Substitutions in a nanobody against an epimerase/dehydratase family protein

The target is an NAD-dependent epimerase/dehydratase family protein from Bacteroidota, possibly a single domain of it. The binder is a 119-residue nanobody, numbered sequentially rather than by an antibody scheme. All structures and binding effects here are computed, not measured.

Target sequence: MKYLVTGGAGFIGSNIAEELLRRGENVRILDNFATGKRENIADIKPSLEKEGKGEHFNKLEVVEGDIRSYHIVRDAVDGVDFILHQAALPSVPRSVKDPLTTDEVNVAGTLNVLNAAKDCRVKRIVYPVK

Starting nanobody: QVQLVESGGGLVQAGGSLRLSCAASGITDSILAMGWYRQAPGKERELVAGIKIRSGTTYYADSVKGRFTISRDNAKNTVYLQMNSLKPEDTAVYYCAALVLLPGFELYWGQGTQVTVSS

Predicted starting complex, target first:
């Protein structure tokens, strides 16, 4: 199966991607690296190697992009069976002076993911809950 | 399925230290990662520190790197957060979280423990 993990360079998203790769699944990460870290992705390979599954790292594709761009999201969703939408998690403290801007980004990006999933006939989208 | 119990919060002067503990119980063999989040009044919950269970690899927010240390006692299914050189900005409710693999991915949360750093 092929999974898209939005926010996959964050702590939670990279752990999810690692587990899917360990199980032999194909994984695409979409992250704009605003709060996500390349170290989180890089650390997956040695983790898999300790279990004799280093070759599973070849099933990972990393796409740098912002979910607010529909074109980027549409390309990232193409050919994907499941979406784990982790980029909706707050990853920086929201400013009291600008809480509406943060909400607008989350809504617009989520709408792009939902529309692309419909267009690409994705089997299931999973959101973070609480 | 999984229960998380935090302890160790309290009031401390700036520059002081606290050690938080989070004991996991229940079906703990499906835990992929554990971590500490914090939430200050009027702010979103943010990841402070995390640990990957299989590899032991640690993660820290930039704001706490060098001051906080996450560790784990596998025999007791417990994670710790050693918080040194505390600042008033560290004042928050600290939550333990566990990422669990079931027929999906779920985050489990503890009840939270208050940390207050006075100037």

The site centres on a helical stretch of the target. Its Phe11, Ile12, Ile16 and Leu20, with strand residue Leu84, offer nonpolar surface, bordered by polar Asn15 and charged Glu18, Glu19, Arg22 and Arg23. Each trial changes the nanobody and is compared with the working design, the best so far.

1. Is Ala33Ile + Arg54Thr predicted to outperform the working design? Result: No, it underperforms. Ala33 in CDR1 rests against target Phe11 and Asn15, while Arg54 in CDR2 lies beside target Arg22 and forms a salt bridge with Glu51. Crowding or the lost charge could be responsible, but the variant cannot be placed reliably.

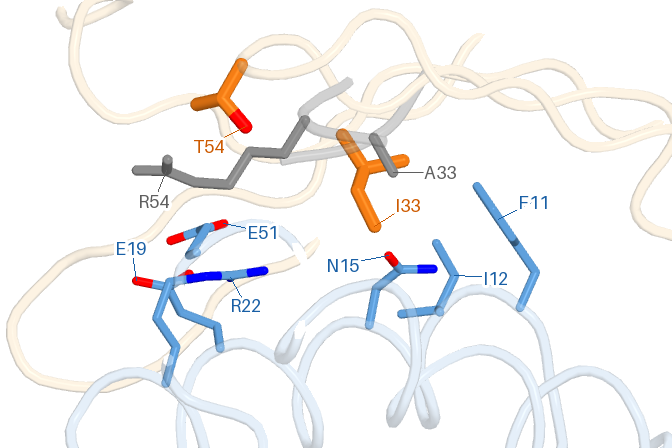
Ala33Ile + Arg54Thr near target Phe11, Asn15, Arg22 and Glu51, with old side chains gray, new ones orange and target residues blue. Here and below, any dashes link polar atoms that lie close in one sampled model; the description keeps to bonds found in a majority of the models.

2. Is Leu32Tyr + Thr57Leu + Phe105Tyr favourable or unfavourable for predicted binding? Result: Strongly unfavourable. Leu32 in CDR1 meets target Glu19, Thr57 in CDR2 grazes Asp43, and Phe105 in CDR3 nestles among Ile16, Glu19, Leu20 and Leu84. A hydroxyl may suit that largely nonpolar pocket poorly, though three changes and an uncertain pose leave the cause open.

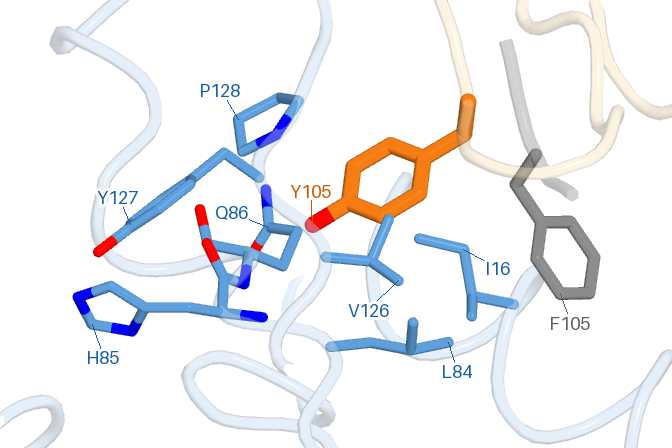
Phe105Tyr near target Ile16, Leu84 and Gln86.

3. How does predicted affinity change with Lys52His? Result: It falls sharply. Lys52 in CDR2 lies against target Asn15 and pairs with Glu18. Histidine is shorter and usually uncharged, but no dependable pose emerges to show why it fares badly in this background.

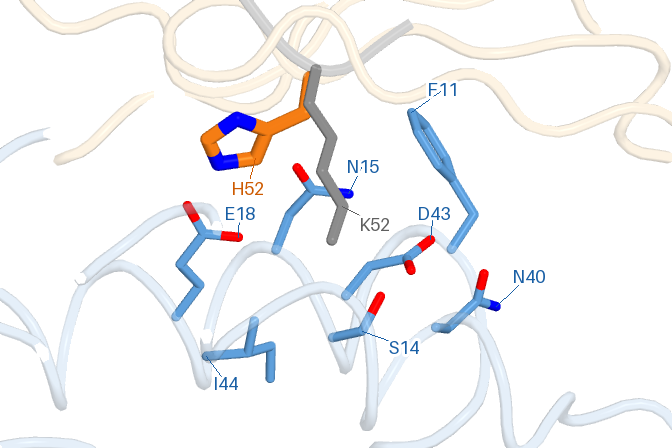
Lys52His near target Asn15 and Glu18.

4. If only improvements are worth making, does Phe105Asp qualify? Result: It does not; predicted binding drops steeply. The modelled complex is unreliable, but replacing a ring with a small carboxylate probably leaves target Ile16, Leu20 and Leu84 uncovered and puts like charge near Glu19.

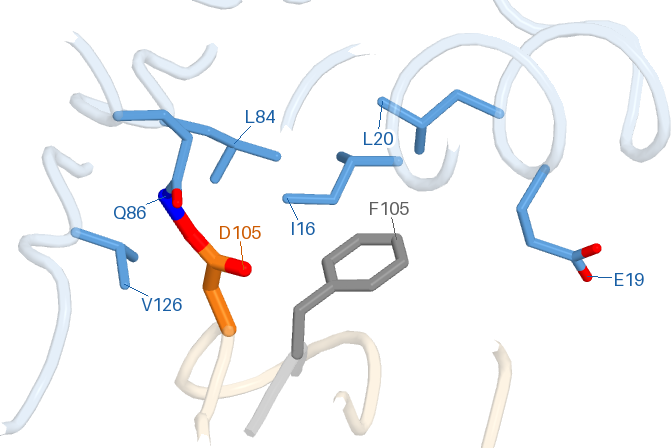
Phe105Asp near target Ile16, Glu19, Leu20 and Leu84.

5. After Ser30Ala + Thr57Asn + Leu101Phe, is the nanobody expected to bind more or less avidly? Result: More avidly, it seems. Position 30 in CDR1 has no lasting contact either way, and Asn57 still only brushes target Asp43. Phe101 in CDR3 meets Glu19 and Arg23, as leucine did. Its ring may cover them better, but the unchanged contacts single out no substitution. All three enter the working design.

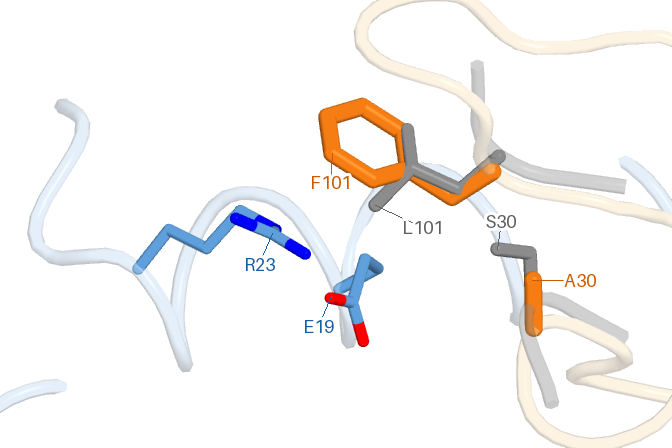
Leu101Phe and Ser30Ala, with target Glu19 and Arg23.

6. Does Ile51Val + Phe105Thr beat the working design in predicted binding? Result: No, it falls far short. Position 51 in CDR2 only skims target Phe11, before and after. Thr105 keeps Ile16 but loses Glu19, Leu20 and Leu84, suggesting an underfilled pocket. Binder Phe101 picks up Leu20, while framework Asp62 loses its salt bridge to target Lys37.

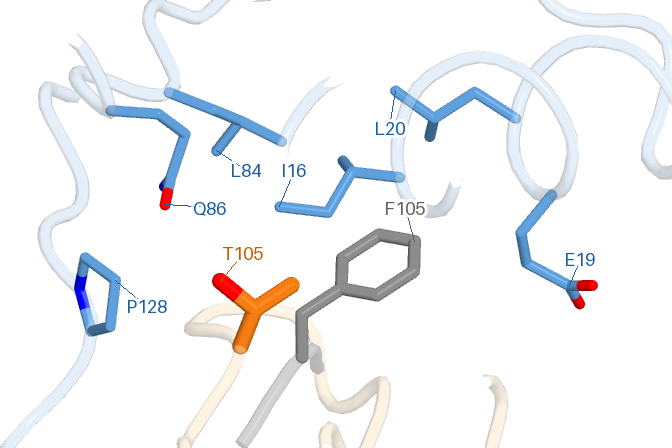
Phe105Thr near target Ile16, Leu20 and Leu84.

7. Is Asn57Gly + Phe101Leu + Glu106Ala modelled as favourable or unfavourable? Result: Very unfavourable. Gly57 gives up the light touch on target Asp43, and Leu101 trades Arg23 for Leu20. Position 106 in CDR3 has no persistent partner in either form. Binder Phe105 leaves Glu19 and gains Gln86 and Pro128, and the Asp62 salt bridge breaks. CDR3 appears to settle differently, with no one substitution clearly responsible.

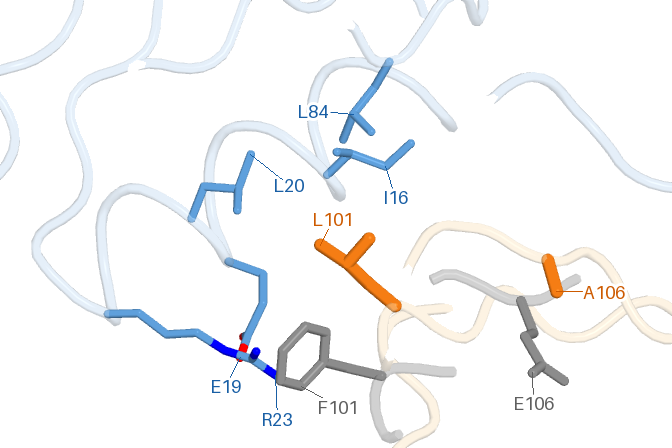
Phe101Leu and Glu106Ala, with target Glu19, Leu20 and Arg23.

8. What happens to predicted affinity with Phe101Ile + Phe105Lys? Result: It falls a long way. Both rings go, one from target Glu19 and Arg23 and the other from the Ile16, Leu20 and Leu84 pocket. Burying lysine's charge there is plausibly costly, although the variant has no trustworthy pose.

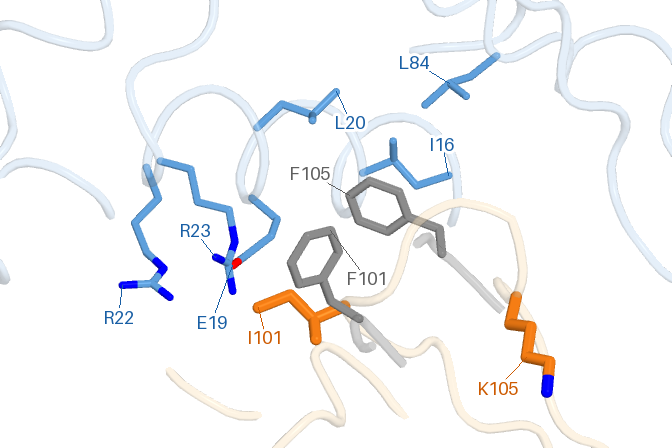
Phe105Lys and Phe101Ile laid onto the earlier design's pose, near target Ile16, Leu20, Arg23 and Leu84.

9. Does Gly104Glu qualify as an improvement? Result: It qualifies; predicted binding goes up. Gly104 in CDR3 has no steady partner, whereas glutamate reaches target Arg124, on a strand, and forms a salt bridge. That pairing probably outweighs binder Phe101's lost contact with Glu19. Glu104 joins the working design.

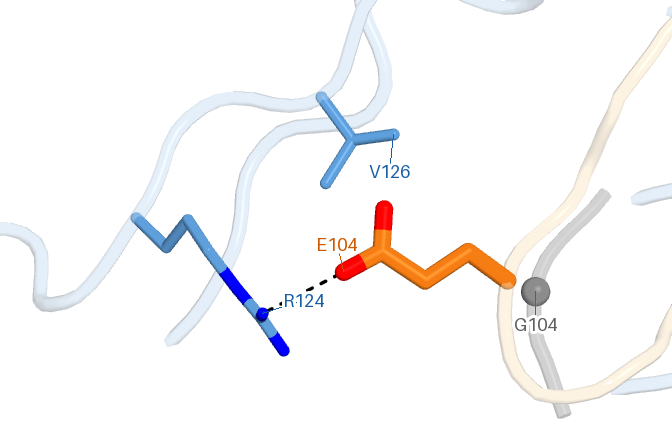
Gly104Glu near target Arg124 and Val126.

10. With Phe105Glu, is predicted binding more or less avid? Result: Much less avid. Glu105 touches target Ile16 and Pro128 and hydrogen-bonds to Gln86, but abandons Glu19, Leu20 and Leu84. Binder Phe101 gains Ile16, Glu19 and Leu20, while Ala33, Leu99 and Leu107 each lose a contact. A hydrogen bond seems a poor exchange for the ring's packing.

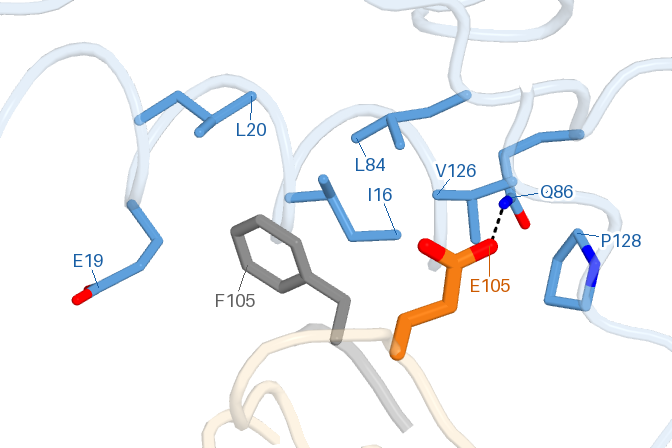
Phe105Glu near target Ile16, Leu20, Leu84 and Gln86.

11. Is Phe101Gly + Phe105Tyr + Leu107Glu predicted to outperform the working design? Result: No, it underperforms badly. Gly101 loses target Arg23. Tyr105 keeps Ile16 and gains Pro128 and a hydrogen bond to Gln86, but leaves Glu19, Leu20 and Leu84. Glu107 in CDR3 exchanges packing on Val129 for Pro128, a hydrogen bond to Gln86 and a salt bridge to Lys130. The pose shifts, and the new polar bonds apparently cannot repay the lost packing.

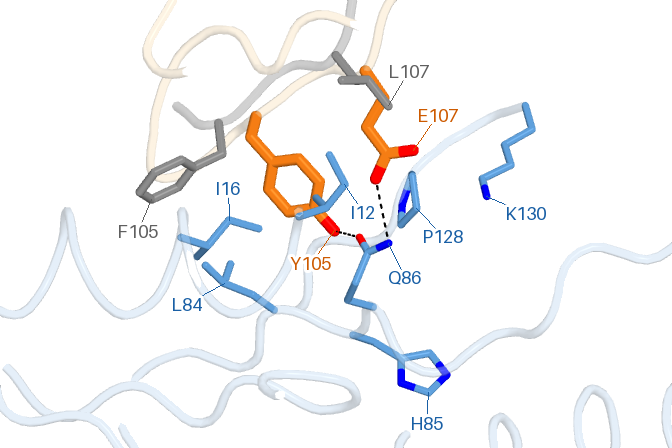
Phe105Tyr and Leu107Glu near target Ile16, Gln86, Pro128 and Lys130.

12. Is Leu32Tyr + Asn57Arg favourable or unfavourable for predicted binding? Result: Unfavourable. Tyr32 meets target Glu19 as leucine did. Asn57 only grazes Asp43 and Lys50, while Arg57 forms a salt bridge with Asp43 and hydrogen-bonds to Asn40. Despite further gains at binder Tyr59 and Leu107, Ala33 and Lys52 lose target Asn15 and Arg54 loses Arg22. The larger side chains may displace their neighbours.

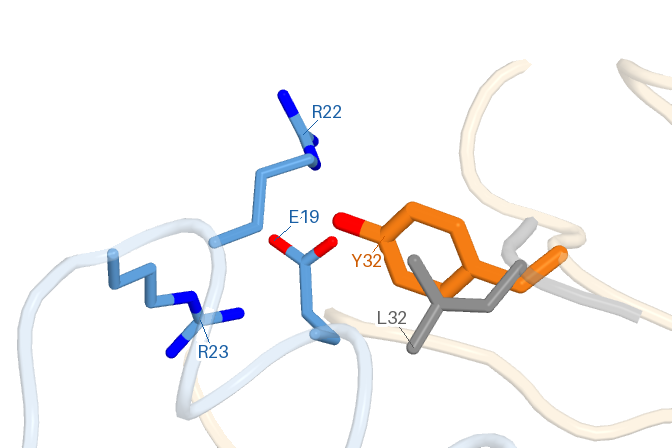
Leu32Tyr near target Glu19, Arg22 and Arg23.

13. How does predicted affinity respond to Gly50Ser? Result: It drops markedly. Gly50 in CDR2 hardly reaches target Phe11; serine presses against it. Binder Tyr37 gains Phe11, but Tyr59 loses it and Asp62 parts from target Lys37. Glycine probably leaves room that the target's ring needs.

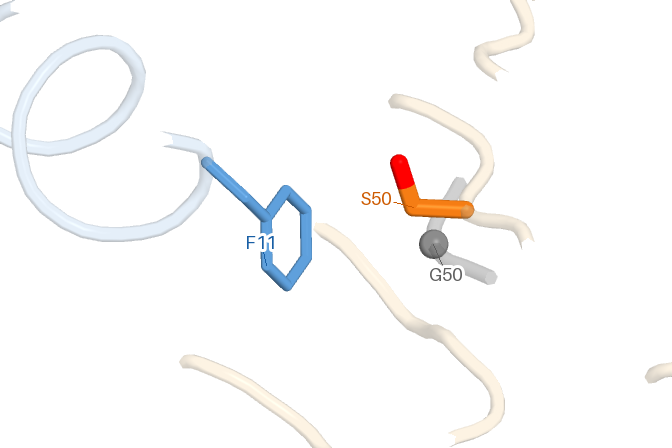
Gly50Ser beside target Phe11.

14. Does Gly50Ile + Ile51Val + Phe105Leu earn a place as an improvement? Result: It does not; predicted binding goes down heavily, with no credible pose. Ile50 may crowd target Phe11, which positions 50 and 51 previously just skimmed, and Leu105 may fill the nonpolar pocket less well than a ring. The effects cannot be separated.

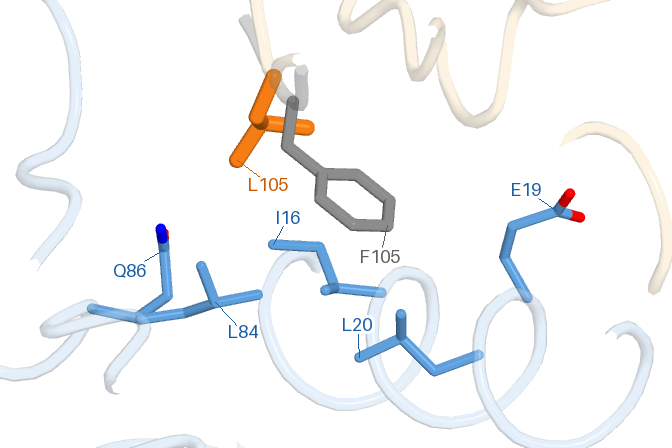
Phe105Leu near target Ile16, Leu20 and Leu84.

15. After Pro103Asp, is the nanobody expected to bind more or less avidly? Result: Apparently neither; binding looks unchanged. Neither residue at this CDR3 position holds a target contact, which may explain the tolerance. Binder Phe101 regains target Glu19 and Leu107 gains Ile12, without clear benefit. Pro103 stays.

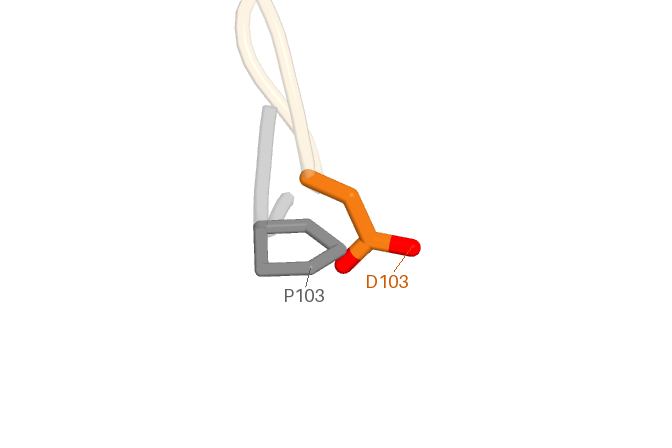
Pro103Asp, with no target residue close enough to draw.

16. Is Lys52His + Asn57Thr predicted to outperform the working design? Result: Yes, by a wide margin, and both are kept. His52 gives up lysine's salt bridge and Asn15 contact, instead packing against target Glu18 and hydrogen-bonding to it. Thr57 sits more firmly on Asp43. Binder Ser55 gains a hydrogen bond to target Ser47 and Tyr37 gains Phe11, while Tyr59 loses Lys37. Trial 3 also combined His52 with Thr57, so the opposite outcome presumably depends on the since-added Ala30, Phe101 or Glu104.

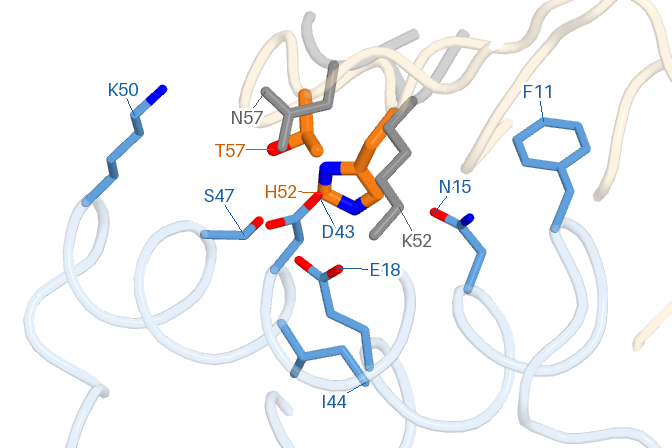
Lys52His + Asn57Thr near target Glu18, Asp43 and Ser47.

The best design overall comes from trial 16. It carries Ser30Ala + Lys52His + Leu101Phe + Gly104Glu, with position 57 back at threonine. It is predicted to bind far better than the start, through a confidently modelled interface.

Final nanobody: QVQLVESGGGLVQAGGSLRLSCAASGITDAILAMGWYRQAPGKERELVAGIHIRSGTTYYADSVKGRFTISRDNAKNTVYLQMNSLKPEDTAVYYCAALVFLPEFELYWGQGTQVTVSS

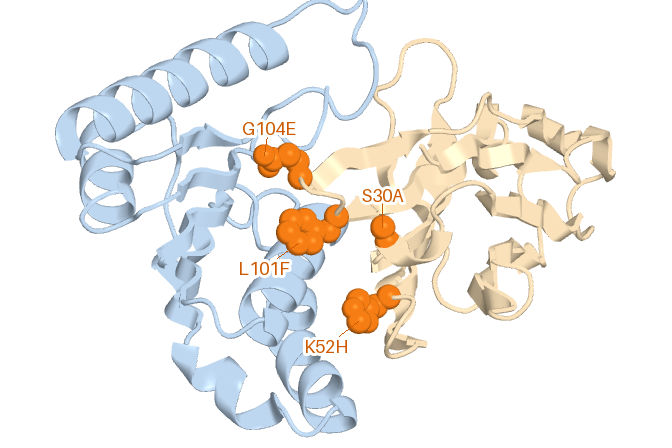
The final complex, target pale blue and binder pale orange, with side chains that differ from the start as orange spheres.

Against this target, the predictions favour a nonpolar CDR3 core: binder Phe105 on target Ile16, Leu20 and Leu84, supported by Leu99 and Leu107 around Ile12, with Phe101 against Arg23. Every variant replacing Phe105 fares far worse, though only the acidic replacements are tested alone. Around target Phe11, they favour small Gly50 and Ala33, surrounded by binder Tyr37, Leu47 and Tyr59.

At the rim, the favoured design pairs binder Glu104 with target Arg124, Arg54 with Glu51, and Asp62 with Lys37. His52 on target Glu18, with Thr57 on Asp43, is favoured only alongside the other retained substitutions. The predictions argue against adding a side chain at position 50, putting charge at 105, or trading core packing for extra polar bonds.